# Nanobody Recognition of the FAD Assembly Factor SdhE

The target is the FAD assembly factor SdhE from *Flavihumibacter solisilvae*.

Target sequence: MDSNKQKIKDIMGYCTISPRMVTILERFFLKIARDEEIKELDDWMHECLEHDQLFDLMIDENRDGSLSAIIPMLRKIANRQAGTESRAKKIMRLLFGENS

Starting nanobody, numbered sequentially along its chain: QVQLVESGGGPVEAGGSLRLSCAASGRISSGYQLAWFRQAPGKEREFLSVLRRYDGRTSIADSVKGRFTMSRDPAKITVYLQMNGLKPEDTAVYYCAAARRLRYPPALEPEEYDDWGQGTQVTVSS

Folding the sequences together gives this model.
């Protein structure tokens, strides 16, 4: 049982993350993030405490060599969250009908 | 929500050395920068050095470069200020401060720091 993996899952029950931000996090830990991407990450961390906590846990996982399991998990969560938003927008369009 | 406690101040002769410590606790994450400031009587708080927690990168003010060095305990969230070649003009209250920031260059203004320690007095006799 990886307790940090479970902590990350718990945090993600209270916040969202975009697929783009997962990519930025991956690039950041690979040390290839651009200055603009680091600015986006910094802004994201200031949005709420849960984002700060997630970043701190990822630092721990990276130090322990375990980040390779965390990034795919975050991407799956992000894709699911984005899909849910997209489905809601599609349903609204169907229910309220655009004359097209 | 971050608690900071400075220690290690006191009297010291000119030319001497001191090492200040700042123990951080509370909700301090790797996204924080920890900084040392000082305030001499009748003067504004002066930036001395800053350490980015996430990777340990430091920056130090030109006025103390070569004499002061900032470092951290890798196993703890404690940061240090090693002060060598102390002069009477280094007499001040030394403060530890924390700001939540990843970007470089670091925050240099006191107003950008949300959490402050109580300060520790350094007195350099001539």
């Amino acid at each position: 049982m990886d307790s940090n993996k479970q902590k990350i899952k718990d945090i993600m029950g209270y916040c969202t993350i975009s697929p783009r931000m997962v990519t930025i996090l991956e690039r950041f830990f690979l040390k290839i993030a651009r200055d603009e991407e680091i600015k986006e990450l910094d802004d994201w961390m200031h949005e709420c405490l849960e984002h700060d906590q997630l970043f701190d846990l990822m630092i721990d996982e990276n130090r322990d060599g375990s980040l390779s399991a965390i990034i795919p998990m975050l991407r799956k969560i992000a894709n699911r969250q984005a899909g849910t938003e997209s489905r809601a927008k599609k349903i609204m369009r169907l229910l309220f009908g655009e004359n097209s | 929500q971050v608690q900071l406690v400075e220690s290690g101040g006191g009297p010291v002769e000119a030319g001497g050395s001191l090492r200040l410590s700042c123990a951080a606790s509370g909700r301090i994450s790797s996204g924080y920068q920890l900084a040392w400031f000082r305030q001499a009587p009748g003067k504004e708080r002066e930036f001395l050095s800053v350490l980015r927690r996430y990777d340990g990168r430091t920056s130090i003010a030109d006025s103390v470069k070569g004499r002061f060095t900032m470092s951290r305990d890798p196993a703890k969230i404690t940061v240090y200020l090693q002060m060598n070649g102390l002069k009477p003009e280094d007499t001040a209250v030394y403060y530890c401060a924390a700001a939540r920031r990843l970007r470089y260059p670091p925050a240099l203004e006191p107003e950008e720091y949300d959490d402050w320690g109580q300060g520790t007095q350094v007195t350099v006799s001539s």

All structures and changes in binding described here are computed predictions, and none comes from measurement.

## CDR1 and CDR3

The first round changes S to Y at position 29, in the binder's CDR1, and is predicted to strengthen binding greatly. The serine only grazes the target's D52 and D56, whereas the tyrosine lies against M45, H46 and D52, plausibly covering surface that serine cannot reach. The whole nanobody also moves, so the benefit may not be purely local. Its S30 gains hydrogen bonds to target D52, and its R100 loses those to target M45 and H46. This variant becomes the incumbent, the best design so far, on which further changes are made.

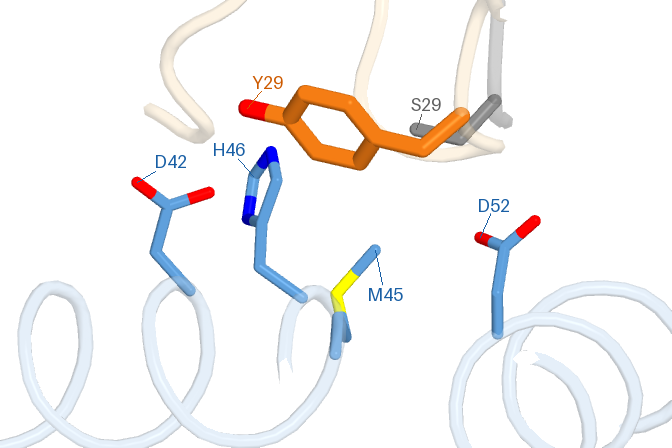
S to Y at position 29, with the old binder laid onto the new pose, showing the old side chain in gray, the new in orange and target D42, M45, H46 and D52 in blue. Each close-up shows one of several predicted models, with close polar atoms joined by dashes; the text goes by what most predictions agree on, which may be fewer bonds.

Round 2 changes Y to Q at position 104, in CDR3, which is predicted to weaken binding. The tyrosine rests against the target's F28, K31 and I38 and hydrogen-bonds to the backbone of F28 and A33. Glutamine still touches F28 and I38 but loses the rest, suggesting that a flexible amide cannot stand in for a hydroxyl held on a rigid ring. Y104 stays.

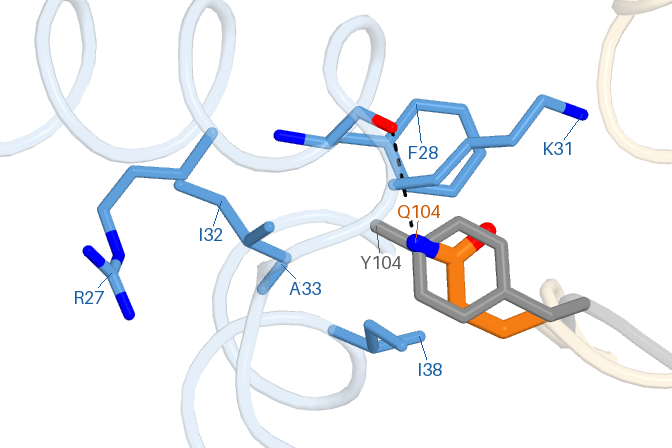
Y to Q at position 104, beside target F28, K31, A33 and I38.

Round 3 combines Y to L at position 29 with L to D at position 102, in CDR3. The pair is predicted to weaken binding severely, and no reliable bound arrangement emerges. In the incumbent, L102 sits among the target's F28, I38, L41, D42 and F55. Aspartate would bring a negative charge into this mostly hydrophobic patch, next to another acid. That is a likely cause, though its effect cannot be separated from the loss of the binder's Y29. Neither change is kept.

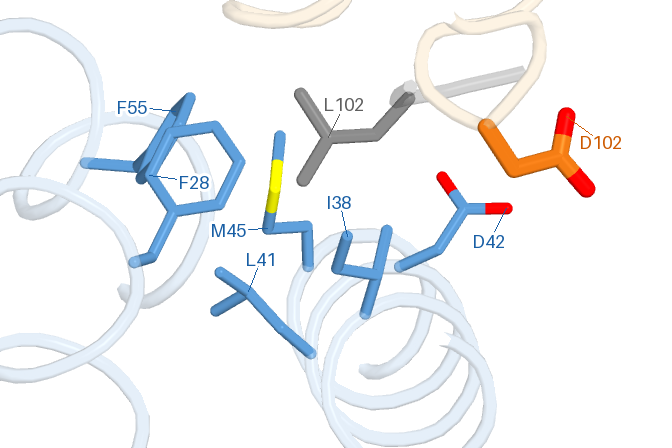
L to D at position 102, with the variant laid onto the earlier pose, among target F28, I38, L41, D42, M45 and F55.

## Charged and polar contacts of CDR2 and CDR3

In round 4, D to Q at position 55, in CDR2, is predicted to weaken binding. The aspartate forms a salt bridge with the target's K31, which the neutral glutamine merely brushes. The missing charge pair is the simplest explanation, although the binder's Y29 also loses touch with target M45. The incumbent stands.

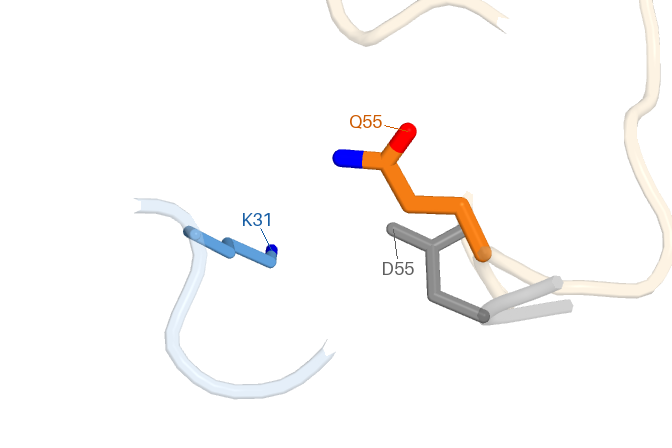
D to Q at position 55, beside target K31.

Round 5 changes R to N at position 101, in CDR3, and binding is predicted to weaken sharply. The arginine forms a salt bridge with the target's D42, despite lying near the positively charged K39. With asparagine, the nanobody cannot be placed on the target with any certainty. The attraction to D42 apparently outweighs any repulsion from K39, and the arginine is retained.

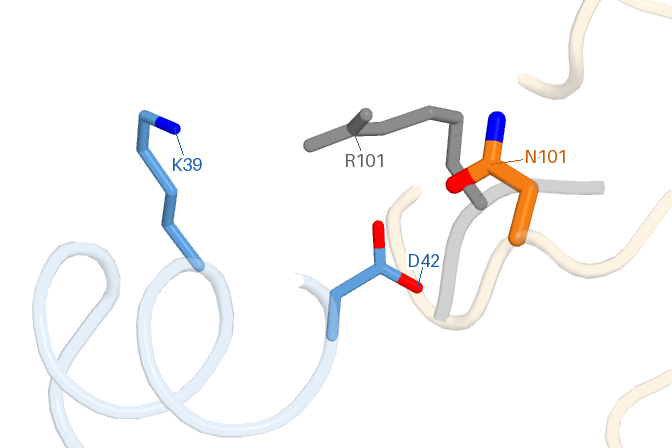
R to N at position 101, with target K39 and D42.

In round 6, R to N at position 53, in CDR2, is predicted to weaken binding. This arginine pairs with the target's D56 and D60 and leans on I59, with the like-charged R63 nearby. Asparagine, shorter and neutral, keeps no lasting contact. The nanobody slides, and its Y29 leaves target M45 and H46 for Q53 and D56, which suggests that the arginine helps to position the whole binder. The change is discarded.

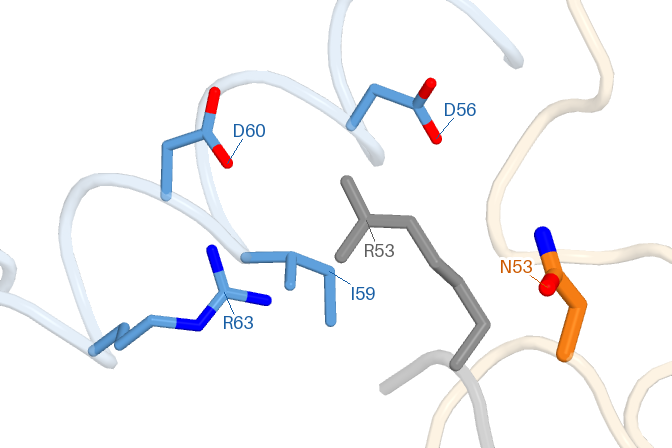
R to N at position 53, with target D56, I59, D60 and R63.

Round 7 changes R to S at position 101 and is predicted to weaken binding greatly. Serine hardly reaches the target's D42, and the salt bridge disappears. As the nanobody resettles, its R100 gains contact with target H46, while its Y29 trades target M45 and H46 for L49. These new contacts do not appear to replace a long, positive side chain facing the acid, so R101 remains.

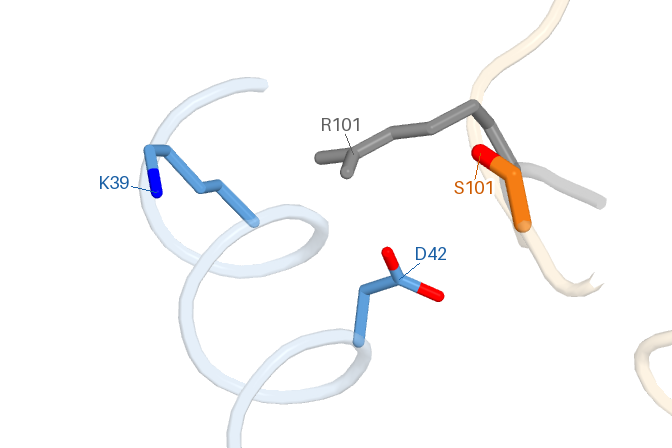
R to S at position 101, with target K39 and D42.

With Y to R at position 104, in round 8, binding is predicted to weaken. Arginine preserves the contacts with target K31 and I38 and the hydrogen bond to the backbone of A33, but it no longer engages F28. Like glutamine, it reproduces only part of what tyrosine does, which may be why neither displaces it.

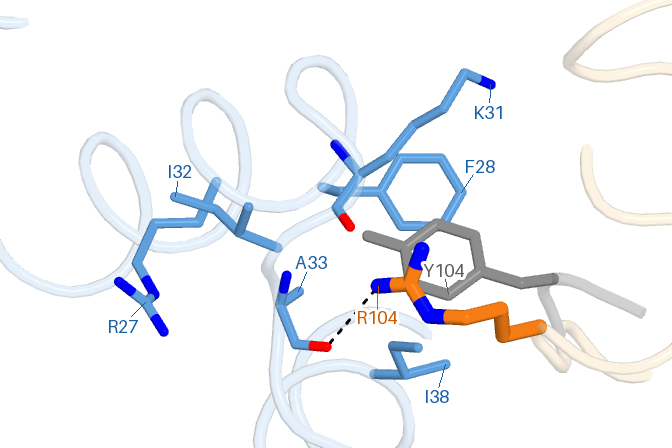
Y to R at position 104, beside target F28, K31, A33 and I38.

Round 9 brings R to M at position 53, a change predicted to weaken binding substantially. Methionine is long but uncharged, and it holds on to none of the target's D56, I59 and D60. The nanobody repositions, with its own R27 now pairing with target D60 and its Y29 moving from target M45 and H46 to I59. Length without charge seems insufficient here, and the incumbent is unchanged.

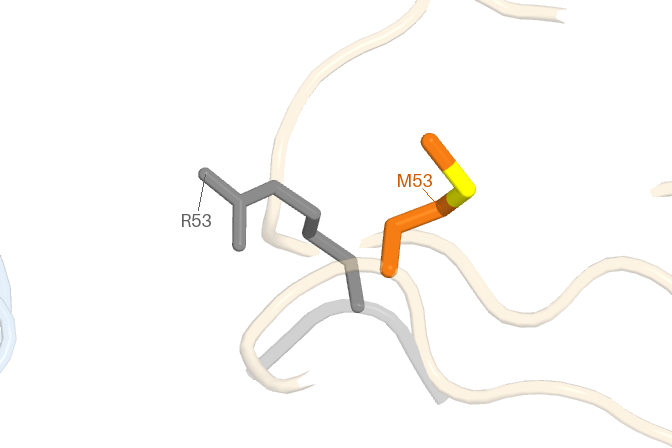
R to M at position 53, with the old binder laid onto the new pose and no target residue near enough to draw.

## CDR1 beside the target's M45, H46 and D52

In round 10, Y to A at position 29 is predicted to weaken binding severely. The tyrosine spans the target's M45, H46 and D52, while the alanine variant yields no dependable model of the complex. A methyl group cannot cover the same surface, and this incumbent appears to rely on that coverage. Y29 is kept.

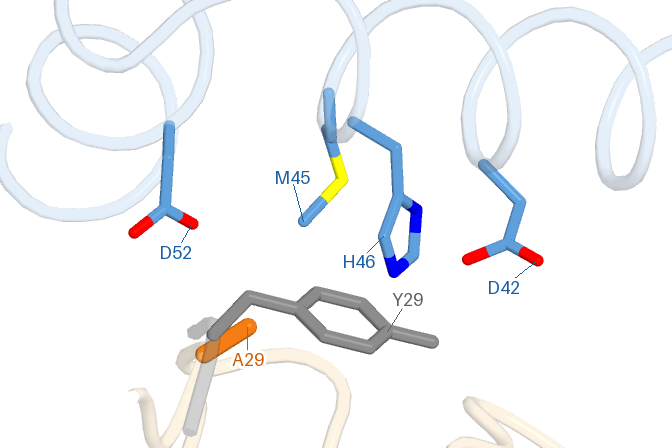
Y to A at position 29, with the variant laid onto the earlier pose, near target D42, M45, H46 and D52.

Round 11 pairs Y to L at position 29 with D to E at position 55, and together they are predicted to weaken binding. Leucine maintains contact with the target's H46 and D52 but misses M45, while glutamate preserves the salt bridge to target K31. The contacts point to leucine's shorter reach, although a cost from the longer acid cannot be excluded. Both changes are dropped.

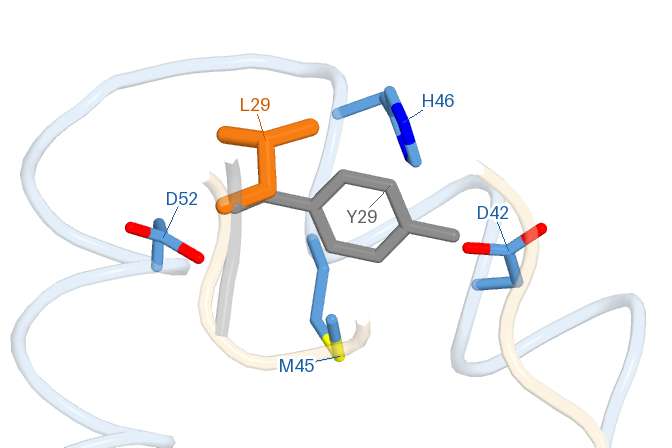
Y to L at position 29, near target D42, M45, H46 and D52.

Round 12 changes Y to N at position 29 and G to L at position 31, both in CDR1. Binding is predicted to weaken greatly, and the variant's placement on the target is uncertain. Asparagine lacks the ring that meets target M45, H46 and D52, and leucine adds bulk where glycine just skims target M45 and F55. Lost contact, crowding or both could be responsible. The incumbent stands.

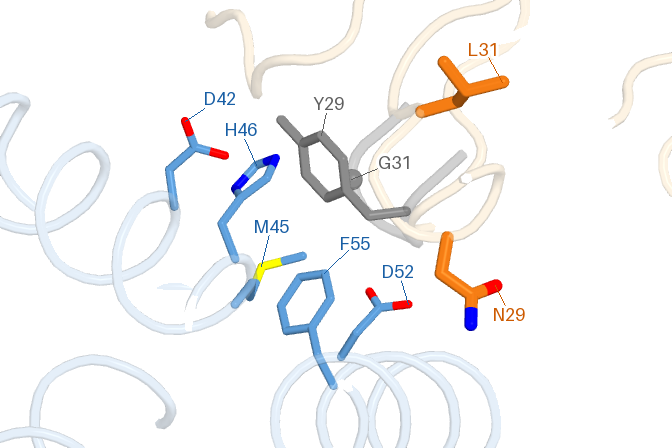
Y to N at position 29 and G to L at position 31, with the variant laid onto the earlier pose, near target M45, H46, D52 and F55.

## The interface margin and the target's acidic surface

Round 13 changes P to E at position 105, in CDR3, and is predicted to strengthen binding. Neither residue touches the target consistently, so direct contacts do not explain the gain. Removing proline's backbone constraint could let the loop settle differently, or the added charge could matter, but both ideas are conjecture. E105 joins Y29 in the new incumbent.

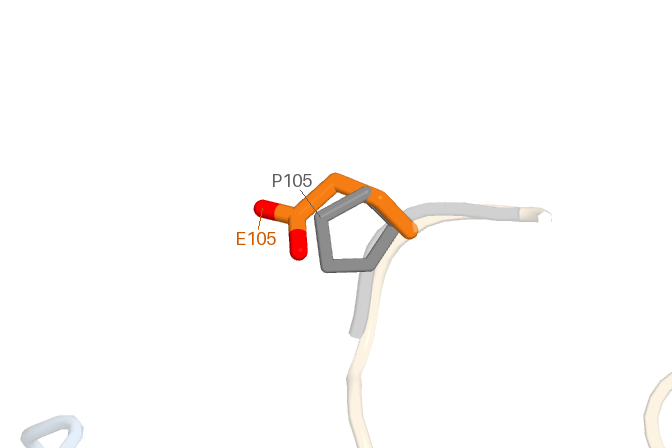
P to E at position 105, with no target residue near enough to draw.

In round 14, R to S at position 57, in CDR2, is predicted to leave binding essentially unchanged. Neither side chain has a persistent partner on the target. Compared with positions 53 and 101, this suggests that an arginine's value depends on what it faces. The change is not carried forward.

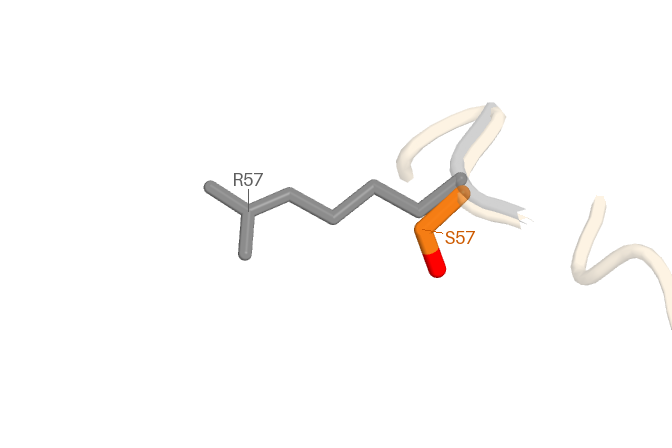
R to S at position 57, with no target residue within drawing range.

Round 15 combines Y to K at position 29 with R to H at position 101, and the result is predicted to weaken binding. Lysine reaches the target's H46 and D52 but not M45. Histidine touches and hydrogen-bonds to target D42, whereas the arginine in this incumbent forms salt bridges with D42 and D43. The binder's S30 and R53 also lose some contact. Either change could account for the decline, and neither is adopted.

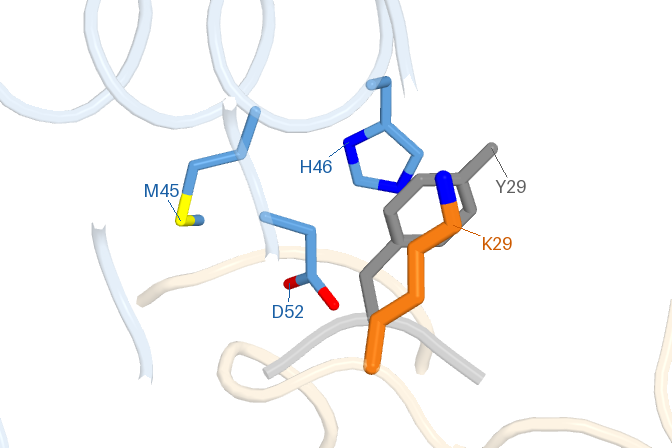
Y to K at position 29, beside target M45, H46 and D52.

Changing R to W at position 53, in round 16, is predicted to weaken binding sharply. Tryptophan gives up the salt bridges to target D56 and D60 and, despite its size, does not stay in contact with I59. Farther away, the binder's L102 loses target M45 and F55. Asparagine, methionine and tryptophan all lack a positive charge, which is probably what this acidic site needs. R53 stays.

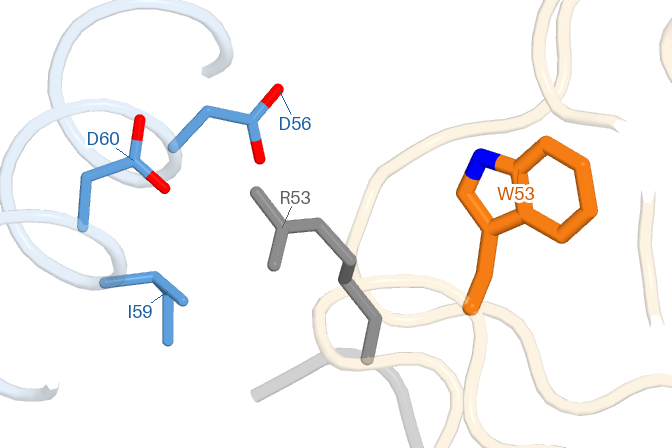
R to W at position 53, with target D56, I59 and D60.

Round 17 changes Y to G at position 29 and R to Q at position 52, in CDR2, and the pair is predicted to strengthen binding. Glycine gives up the target's M45 and H46 and only brushes D52, while binder position 52 has no stable partner before or after. The binder's R27 does gain a hydrogen bond to the backbone of target C48, but the contacts explain the outcome only in part. Glycine may permit a loop shape unavailable to alanine, or removing the arginine may help indirectly. Neither change is tested alone, and both pass into the new incumbent.

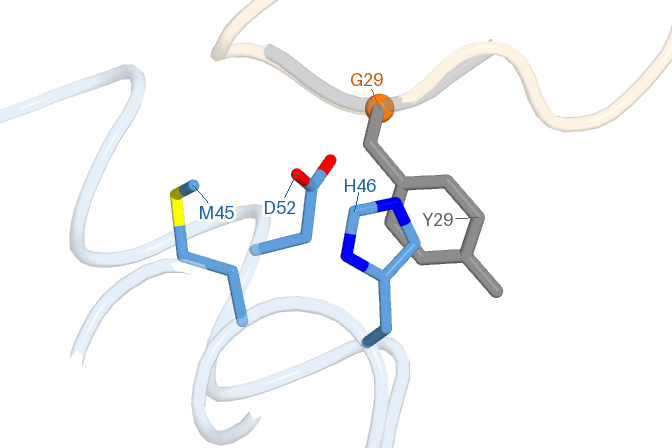
Y to G at position 29, beside target M45, H46 and D52.

## CDR3 beside the target's F28 and I38

In round 18, L to A at position 102 and Y to F at position 104 are together predicted to weaken binding greatly. The nanobody docks differently, with its F104 taking the leucine's former place among target F28, I38, L41, D42, M45 and F55. Its A102 makes only a backbone hydrogen bond to target H46, and the tyrosine's hydrogen bonds to target F28 and A33 are gone. The patch seems to attract a large hydrophobic group, but refilling it this way does not make up for the losses. Both changes are rejected.

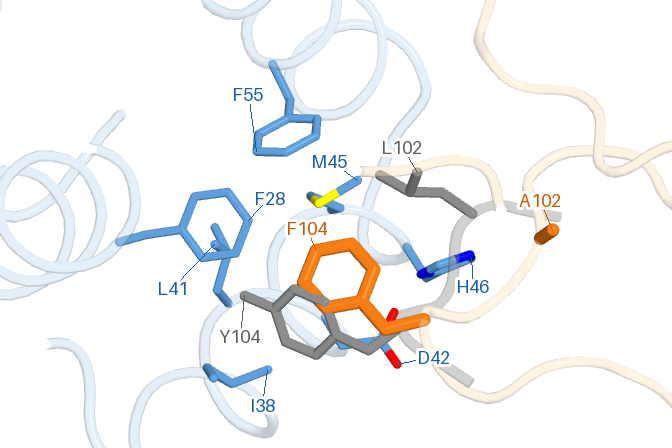
L to A at position 102 and Y to F at position 104, with the old binder laid onto the new pose, among target F28, I38, L41, D42, M45, H46 and F55.

Round 19 changes Y to H at position 104, which is predicted to weaken binding substantially. Histidine retains target I38 but loses F28, K31 and the hydrogen bonds to the target's backbone, probably because its smaller ring lacks tyrosine's reach. The binder's R27 also exchanges its bond to target C48 for contact with L49, and its L102 loses target M45. Y104 is retained.

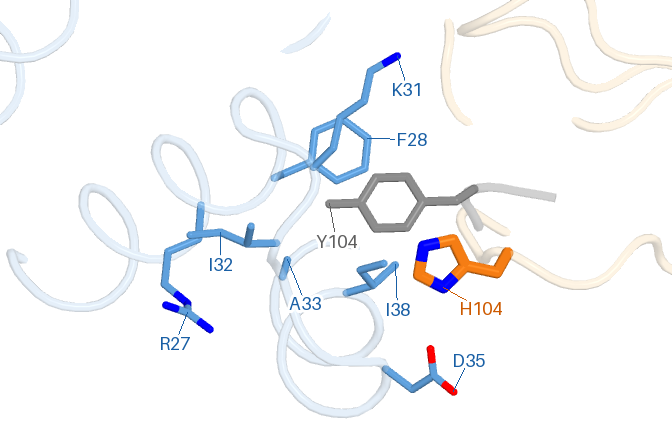
Y to H at position 104, beside target F28, K31, A33 and I38.

## The interface as a whole

The best design is the incumbent from round 17, which is predicted to bind far more strongly than the starting nanobody. Its net changes are S to G at position 29, R to Q at position 52 and P to E at position 105.

Final sequence: QVQLVESGGGPVEAGGSLRLSCAASGRIGSGYQLAWFRQAPGKEREFLSVLQRYDGRTSIADSVKGRFTMSRDPAKITVYLQMNGLKPEDTAVYYCAAARRLRYEPALEPEEYDDWGQGTQVTVSS

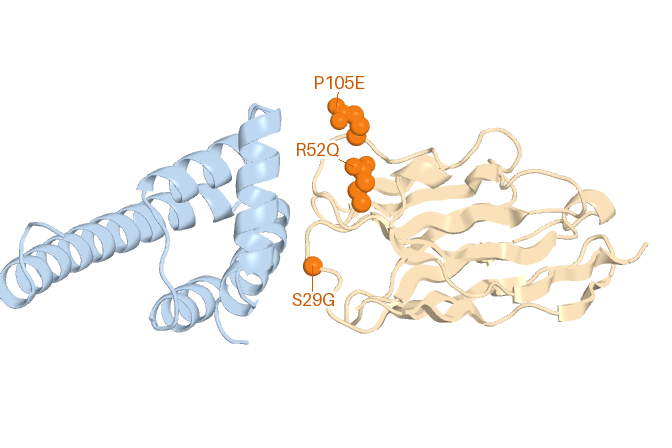
The final complex, with the target in pale blue, the binder in pale orange and the side chains that differ from the start as orange spheres.

The predictions favor a binder that fills the target's hydrophobic patch and matches the charges around it. In CDR3, leucine at position 102 suits the surface formed by target F28, I38, L41, M45 and F55, while its backbone hydrogen-bonds to D42. Tyrosine at position 104 combines ring contacts with hydrogen bonds to the backbone of target F28 and A33. Arginine is favored at position 101, although its salt bridge to target D42, seen in earlier incumbents, is not among the final model's main contacts.

In CDR2, the predictions favor arginine at position 53, facing target D56 and D60, and aspartate at position 55, facing target K31, with the binder's Y54 between them resting on target F28. In CDR1, S30 hydrogen-bonds to target D52 and D56, and the binder's R27 to the backbone of target M45 and C48. Position 29 has no simple size rule: tyrosine is far preferable to serine or alanine alongside the binder's R52, yet glycine together with Q52 does better still. Glutamate is preferred to proline at position 105, without a direct contact to explain it.

The predictions argue against neutral replacements at positions 53, 55 and 101, and against glutamine, arginine or histidine at position 104. They also discourage a small or acidic residue at position 102, though that evidence comes only from paired changes.